# Acidic Loops on a Basic Helix: A Nanobody Interface on Mini-ribonuclease 3

## The chemical problem of the site

The target was Mini-ribonuclease 3 from Bacillota, an RNA-cutting enzyme, and the binder was a nanobody. Both chains were numbered sequentially from their first residue, so the nanobody positions do not follow an antibody numbering scheme.

Target sequence: MFNNLNNFPSRPRLLSPSSLAYIGDSVFEVFIRTFLLEKGGKPNRLHQEAIKYVNATAQANLLEELRPELTKEEAVIVRRGRNTKTNSPSNVDQATYQYSTAFEALIGYLYLAGEEERLLELFAKIKELLHADRD

Starting nanobody sequence: EVKLVESGGGLVQPGGSLRLSCAASGSLEGFDLVGWYRQTPGKQRDLVADILSSGEPAYGDSVKGRFTISRDNTKNTVYLQMNSLKPEDTAVYYCYGDHRDDKEYWGQGTQVTVSS

Backbone model:
Amino acid sequence: MFNNLNNFPSRPRLLSPSSLAYIGDSVFEVFIRTFLLEKGGKPNRLHQEAIKYVNATAQANLLEELRPELTKEEAVIVRRGRNTKTNSPSNVDQATYQYSTAFEALIGYLYLAGEEERLLELFAKIKELLHADRD
Amino acid sequence: EVKLVESGGGLVQPGGSLRLSCAASGSLEGFDLVGWYRQTPGKQRDLVADILSSGEPAYGDSVKGRFTISRDNTKNTVYLQMNSLKPEDTAVYYCYGDHRDDKEYWGQGTQVTVSS
Repeated sequence: MFNNLNNFPSRPRLLSPSSLAYIGDSVFEVFIRTFLLEKGGKPNRLHQEAIKYVNATAQANLLEELRPELTKEEAVIVRRGRNTKTNSPSNVDQATYQYSTAFEALIGYLYLAGEEERLLELFAKIKELLHADRD
Repeated sequence: EVKLVESGGGLVQPGGSLRLSCAASGSLEGFDLVGWYRQTPGKQRDLVADILSSGEPAYGDSVKGRFTISRDNTKNTVYLQMNSLKPEDTAVYYCYGDHRDDKEYWGQGTQVTVSS
């Protein structure tokens, strides 16, 4: 979509996990917000509802559920994200933060690489997982 | 046991060529990605190029068009052909691999020096 504005990096695989996660954070948030709006949520509560799905623990859990379905290339991106040496926020343990970074890096990578069909496949799986957990 | 061993470094004049090799002591099949980083004293390692198990290469901007990476799974070796070498290419070159066992593997490094 936005890649025909010539704003995309030419080599997304060469970006740091933090750079990929920077984009993936926004892409996943858009997905979650549209998911919530489709259910009739009111905008003044959207931020609080979205936090339940976009926090580091939720993202780490989603990544573990998705791992068996990753391609070899996607697994490279995820392993790089998990191995990133960064300080976690004070309210998140290091392992959880590394997994959430890896999750966001995967999403950001697929978006910047123009892998729209693959990204939609993963979002469909995530949507199924989110519905199952609401029971 | 899996190890990565570099070879092919040396001294070359500006404009010259070198070919680096990265040999896996076991099998290359477990590596989803193998590549090359380089490091000058006092700086962090910079990504030079990498190649996926599919054969798809990627290059850093400073080497694009001058360097070619290739993967030979039958010889368990990844090659970096370096052409049109410049003094700025002087560095220790490290082979690295991202293995499906969730470990990163690093070679010991090979010195490349571009100087008249």

The site posed a problem of uneven charge. Its helices presented the target arginines R13, R67, R79, R80 and R82, with R11 in a neighboring loop. Among them sat one acid, E73, and two small nonpolar patches, L14 and V76. A binder therefore needed acids to meet the arginines, nonpolar side chains for the patches, and some way of living beside E73.

The starting nanobody answered with D32 in CDR1, D50 in CDR2, and D98 and D102 in CDR3, all paired with target arginines. Its L33 lay against V76, while L47 and A58 covered L14. All structures and outcomes here were computed from interface scores; none was measured by experiment. Each mutant was compared with the best design so far, and replaced it only if it scored higher.

## CDR2 and CDR3 facing the arginines

The first mutant combined D50E and E56F, both in CDR2. D50 formed salt bridges with target R13 and R80; E56 made a backbone hydrogen bond to R13 while its side chain sat near the like-charged E73. The mutant scored below the starting design. The model gave no dependable placement for either new residue, so contacts could not explain the drop. One possibility is that glutamate, though still acidic, was too long for the place D50 had filled.

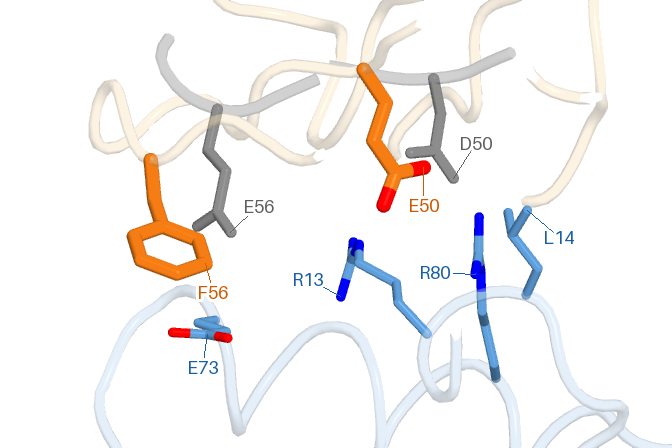
Close-up of D50E and E56F, with the old side chains in gray, the new ones in orange and target residues R13, L14, E73 and R80 in blue. In every panel, a dashed line is a polar contact in that particular model; a bond that most other predictions lack is treated as absent in the text.

The next mutant, again built on the starting design, carried E56I + R100K. E56 had the contacts just described, and R100 in CDR3 lay close to target K72, another positive charge. This pair was predicted to bind worse. Isoleucine removed the negative charge near E73, which might have been expected to help, but neither new residue was placed reliably and the contacts offered no explanation.

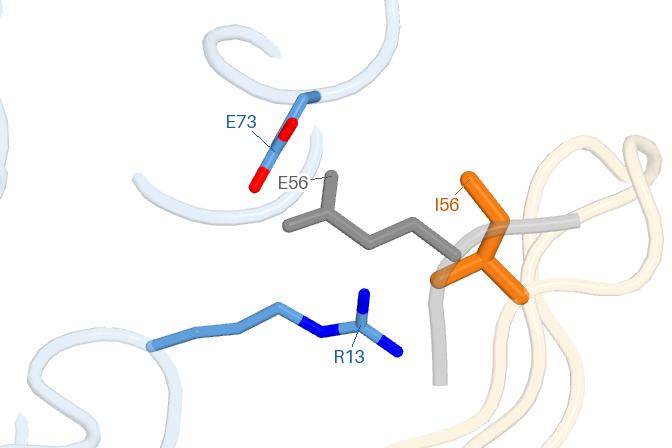
Close-up of E56I near target residues R13 and E73.

L52V + D102N followed. L52 in CDR2 packed against target R13 and E73, and D102 in CDR3 packed on R79 and formed a salt bridge with R82. The calculation disfavored the mutant, again without a trustworthy pose. Asparagine is neutral, so a weaker attraction to R82 is a plausible cause, although the shortened side chain at 52 could not be excluded.

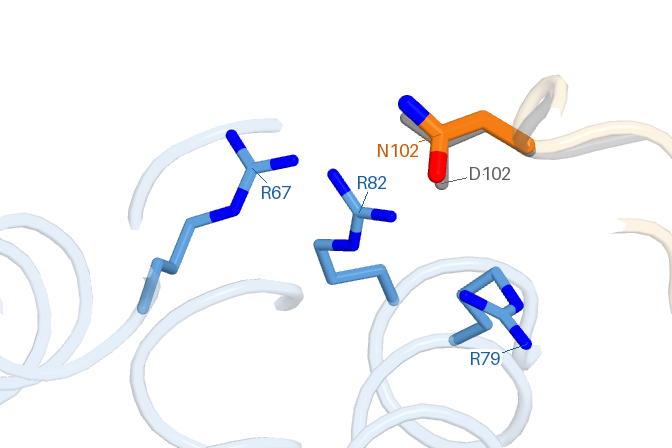
Close-up of D102N, laid onto the earlier design's pose, with target residues R67, R79 and R82.

The starting design was then given L52F + D98E. L52 bridged R13 and E73 as before; D98 packed on V76 and R79 and formed a salt bridge with R79. Predicted affinity fell. D98E kept the charge but added length, and L52F added an aromatic ring. With no reliable pose for either, the fault could not be assigned.

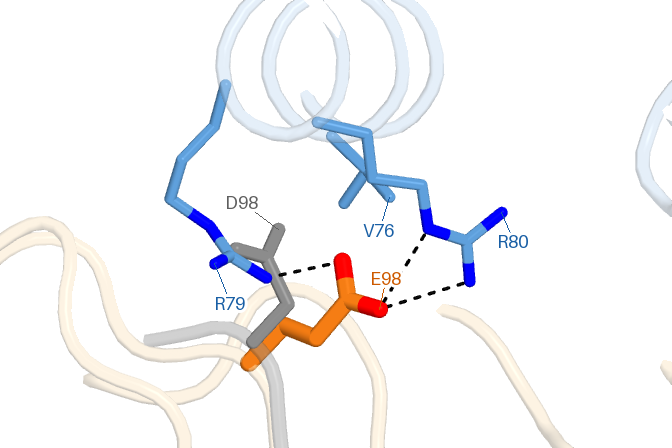
Close-up of D98E near target residues V76, R79 and R80.

## CDR1 over V76, with CDR3 alongside

L33A + E56N paired a replacement in CDR1 with one in CDR2. L33 packed on target V76, and E56 combined its backbone hydrogen bond to R13 with an uneasy closeness to E73. The mutant scored far above the starting design and became the best design so far, carrying both replacements forward. A33 still packed on V76, and N56 kept the backbone bond without the like charge. D50 now also packed on R13 and L14, and D61 gained a hydrogen bond to S10, while D98 exchanged its salt bridge with R79 for one with R80. The smaller A33 may have let the loops settle more closely, but the two replacements were not separated.

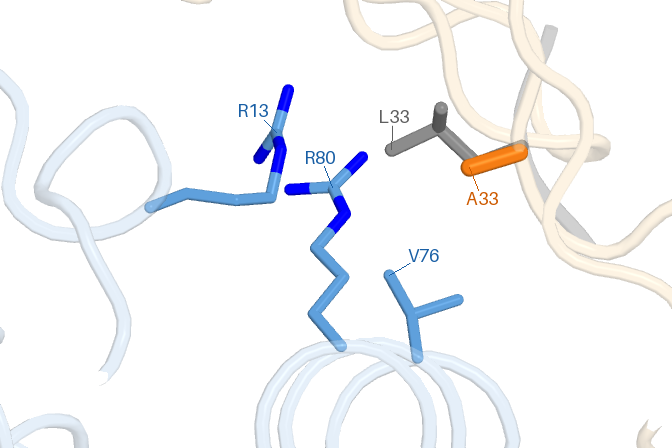
Close-up of L33A near target residues R13, V76 and R80.

On this new background came D98E + R100Y. D98 packed on V76 and R80 and was salt-bridged to R80; R100 remained near K72. The mutant was predicted to bind far worse. E98 preserved the salt bridge with R80 and the contact with V76, so loss of charge at 98 was not the cause. Y100 met R79 only lightly, and D50 lost its packing on L14. Added bulk in CDR3 may have disturbed the fit, though which residue was responsible remained open.

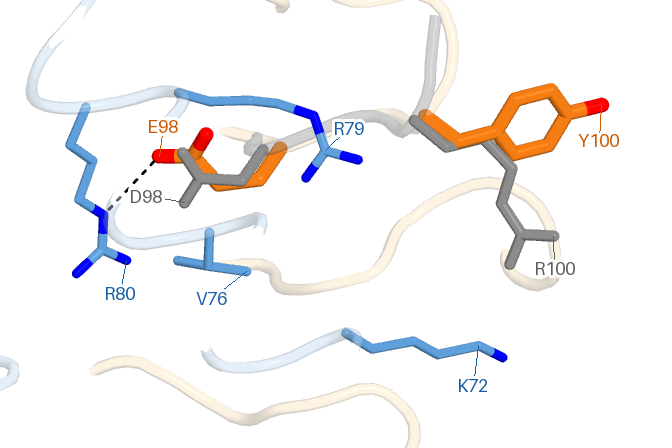
Close-up of D98E and R100Y near target residues K72, V76, R79 and R80.

R100E + K103R reversed the charge at one CDR3 position and retained it at the other. R100 faced K72, whereas K103 had no lasting contact with the target. The score hardly moved, and the best design so far was kept. E100 grazed R79, R103 still found no stable partner, and D50 again lost its packing on L14. Relief from the like charge of K72 may have been offset by that loss.

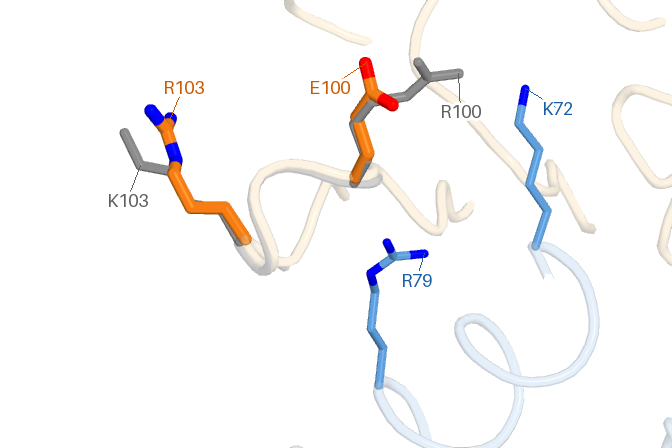
Close-up of R100E and K103R near target residues K72 and R79.

N56E + Y96E placed two acids in the binder, the first restoring the original residue at 56. N56 made a backbone hydrogen bond to R13, and Y96 in CDR3 packed on R80. Binding was predicted to strengthen, and both glutamates were carried forward. The visible contacts did not account for this: E56 lost the backbone bond and returned to the neighborhood of E73, and E96 had no lasting contact. A more negative binder facing a basic surface is a reasonable, though general, explanation.

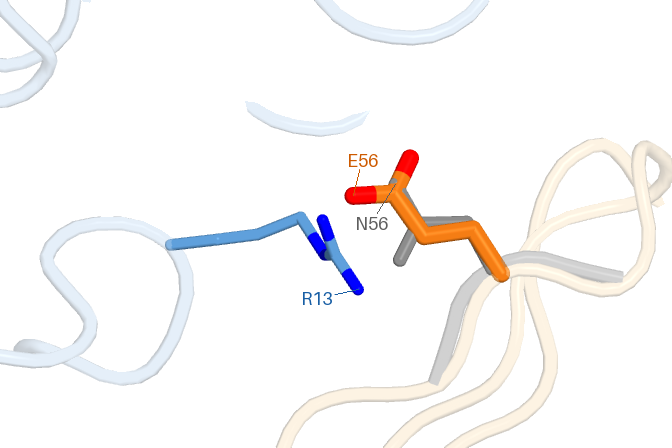
Close-up of N56E near target residue R13.

A33G + H99E was tested next. A33 packed on V76, and H99 in CDR3 made a backbone hydrogen bond to R79. The mutant scored far below the best design so far. G33 scarcely met V76, and E99 only skimmed R79, without the backbone bond. E104 gained a hydrogen bond to N83, but D98 lost its packing on R80 and D102 its salt bridge with R79. Glycine has no side chain to cover V76, which may have contributed.

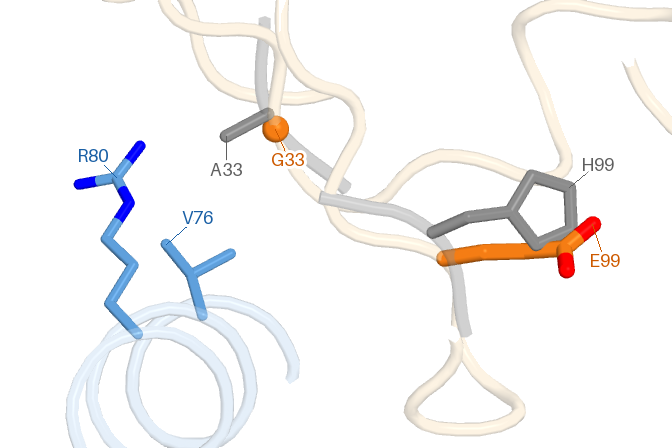
Close-up of A33G and H99E near target residues V76 and R80.

## The CDR2 edge and the CDR3 flank

L52F returned, this time with D98T. L52 packed on R13 and E73, while D98 touched V76 and R80 and was salt-bridged to R80. The calculation found no real difference from the best design so far, which was retained. F52 kept both of the leucine's contacts, and T98 packed on V76 and R79 without a charge. E56 gained a salt bridge with R13 and A58 packed on R13, but D102 lost a salt bridge with R67. These gains and losses may have roughly balanced.

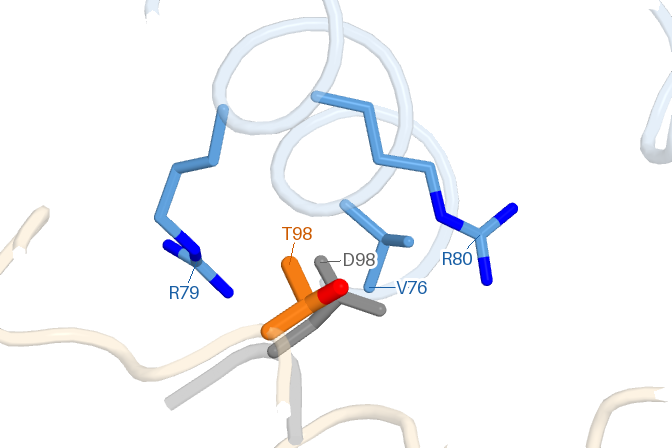
Close-up of D98T near target residues V76, R79 and R80.

In L52T + Y59D, both replacements lay in CDR2. L52 spanned R13 and E73, and Y59 made only light contact with R11 and L14. Predicted affinity was essentially unchanged. T52 kept R13 but lost E73, D59 formed a salt bridge with R11, and D98 no longer packed on R80. The new charge pair may have paid for the thinner packing, but did no more.

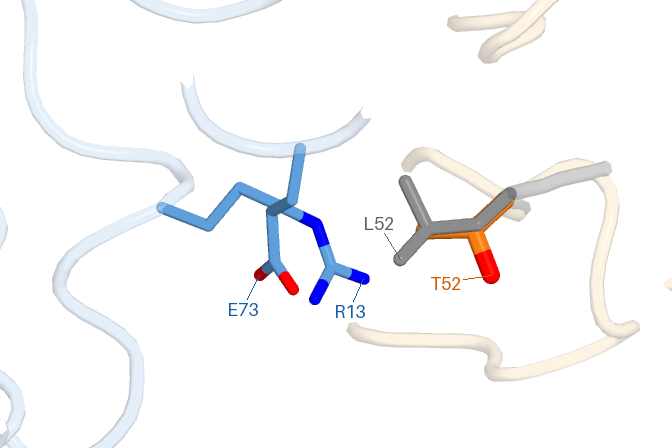
Close-up of L52T near target residues R13 and E73.

A33L + E104G restored the original leucine in CDR1 and removed a side chain from CDR3. A33 packed on V76, and E104 packed on N83. Binding was predicted to weaken greatly. No dependable pose emerged, so the contacts were silent. The bulk of leucine and the loss of an acid were both credible causes.

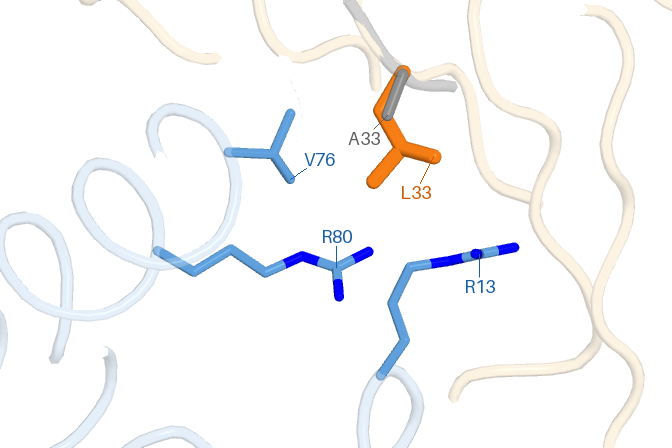
Close-up of A33L near target residues R13, V76 and R80.

A58I + H99I enlarged one nonpolar residue and replaced a polar one. A58 packed on L14, and H99 held R79 through its backbone. The mutant fell far below the best design so far, with neither isoleucine confidently placed. I58 may have been too large for its position beside L14, but the change at H99 was not tested apart from it.

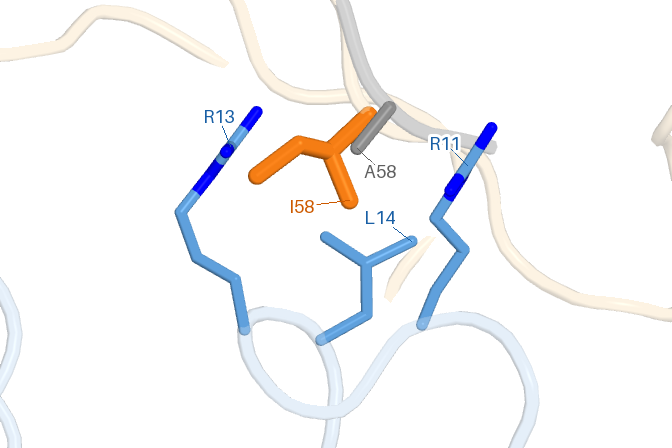
Close-up of A58I, laid onto the earlier design's pose, with target residues R11, R13 and L14.

## The acids around R79

Y59H + D98G joined a CDR2 replacement to one in CDR3. Y59 rested lightly on R11 and L14; D98 packed on V76 and R80 and was salt-bridged to R80. The mutant was favored by the calculation and became the best design so far, so H59 and G98 were kept. H59 retained the light contacts of tyrosine, and G98 only brushed R79. Around them, E96 and E104 gained salt bridges with R79, and D32 shifted its packing from K72 to V76. H99 lost its backbone bond to R79, and D102 its salt bridge there. The flexibility of glycine may have helped CDR3 to rearrange, with other acids making up for D98.

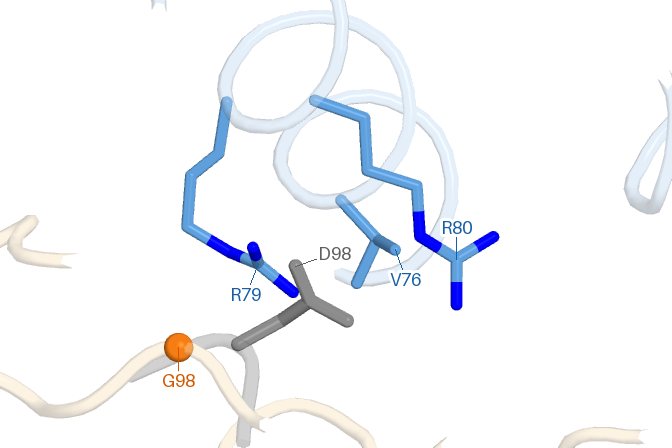
Close-up of D98G near target residues V76, R79 and R80.

L52I + G97E was built on that design. L52 packed on R13 and E73, and G97 lay at the margin of R79. The score was about level, and neither replacement was adopted. I52 reached V76 as well as R13 and E73, while E97 found no lasting partner. D32 packed on R79, D102 packed on R82 and made a backbone hydrogen bond to N83, and E56 moved out of range of E73. The contacts did not show why these apparent gains brought no advantage.

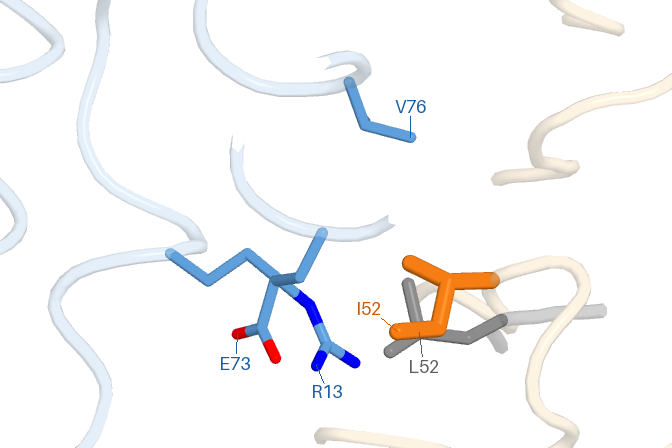
Close-up of L52I near target residues R13, E73 and V76.

D32S + D50N took a negative charge from each of two loops. D32 packed on V76 and was salt-bridged to R79; D50 was salt-bridged to R13 and R80 and packed on L14. The mutant scored far lower, and its pose was not reliable. Both new residues were polar but uncharged, so weakened attraction to the arginines was the likeliest reason, without showing which aspartate mattered more.

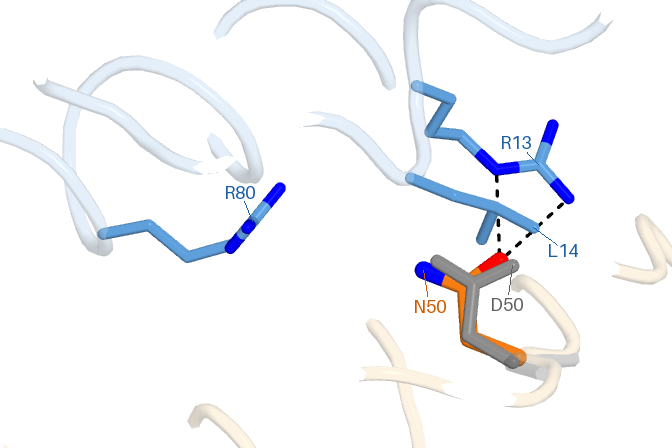
Close-up of D50N near target residues R13, L14 and R80.

The overall best was therefore the Y59H + D98G mutant, predicted to bind far better than the starting design. It differed from that design by L33A, Y59H, Y96E and D98G; position 56 had returned to glutamate.

Final nanobody sequence: EVKLVESGGGLVQPGGSLRLSCAASGSLEGFDAVGWYRQTPGKQRDLVADILSSGEPAHGDSVKGRFTISRDNTKNTVYLQMNSLKPEDTAVYYCEGGHRDDKEYWGQGTQVTVSS

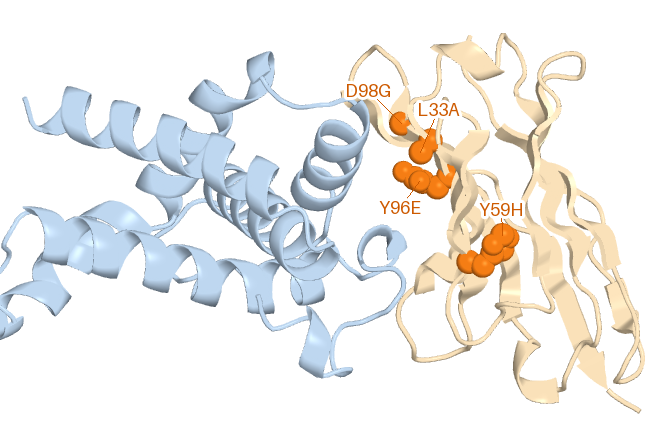
The whole final complex, with the target in pale blue, the binder in pale orange and the side chains that differ from the start as orange spheres.

## What this site wants from a binder

The predictions favor a binder that meets the target's arginines with well-placed acids. D50 faced R13 and R80, D32 and E96 faced R79, and D102 faced R82, while E104 served both R79 and N83. Every mutant that altered D32, D50, D102 or E104 scored lower, though always with a second replacement present. Keeping these acids is the safer course, and at position 50 even the longer glutamate was not favored.

Charge alone was not enough. At position 98, glutamate appeared in two losing mutants, threonine in a neutral one and glycine in a winning one, so an acid there seemed dispensable once others engaged R79. At position 99, neither glutamate nor isoleucine appeared in a successful mutant, which supports leaving H99 alone.

The nonpolar patches called for modest side chains. Alanine at 33 suited V76 better than the evidence suggested for glycine or leucine, and A58 beside L14 was best left small. Position 52 was more forgiving: phenylalanine, threonine and isoleucine each appeared in a neutral mutant, but none improved on leucine. E56 remained near E73 in the final design, so that like charge was tolerable, and phenylalanine and isoleucine there gave no benefit.

The predictions thus advise against neutralizing the central aspartates, crowding V76 or L14, or adding bulk to CDR3 without a clear partner. Because replacements were tested in pairs, these remain preferences for single positions rather than proven rules.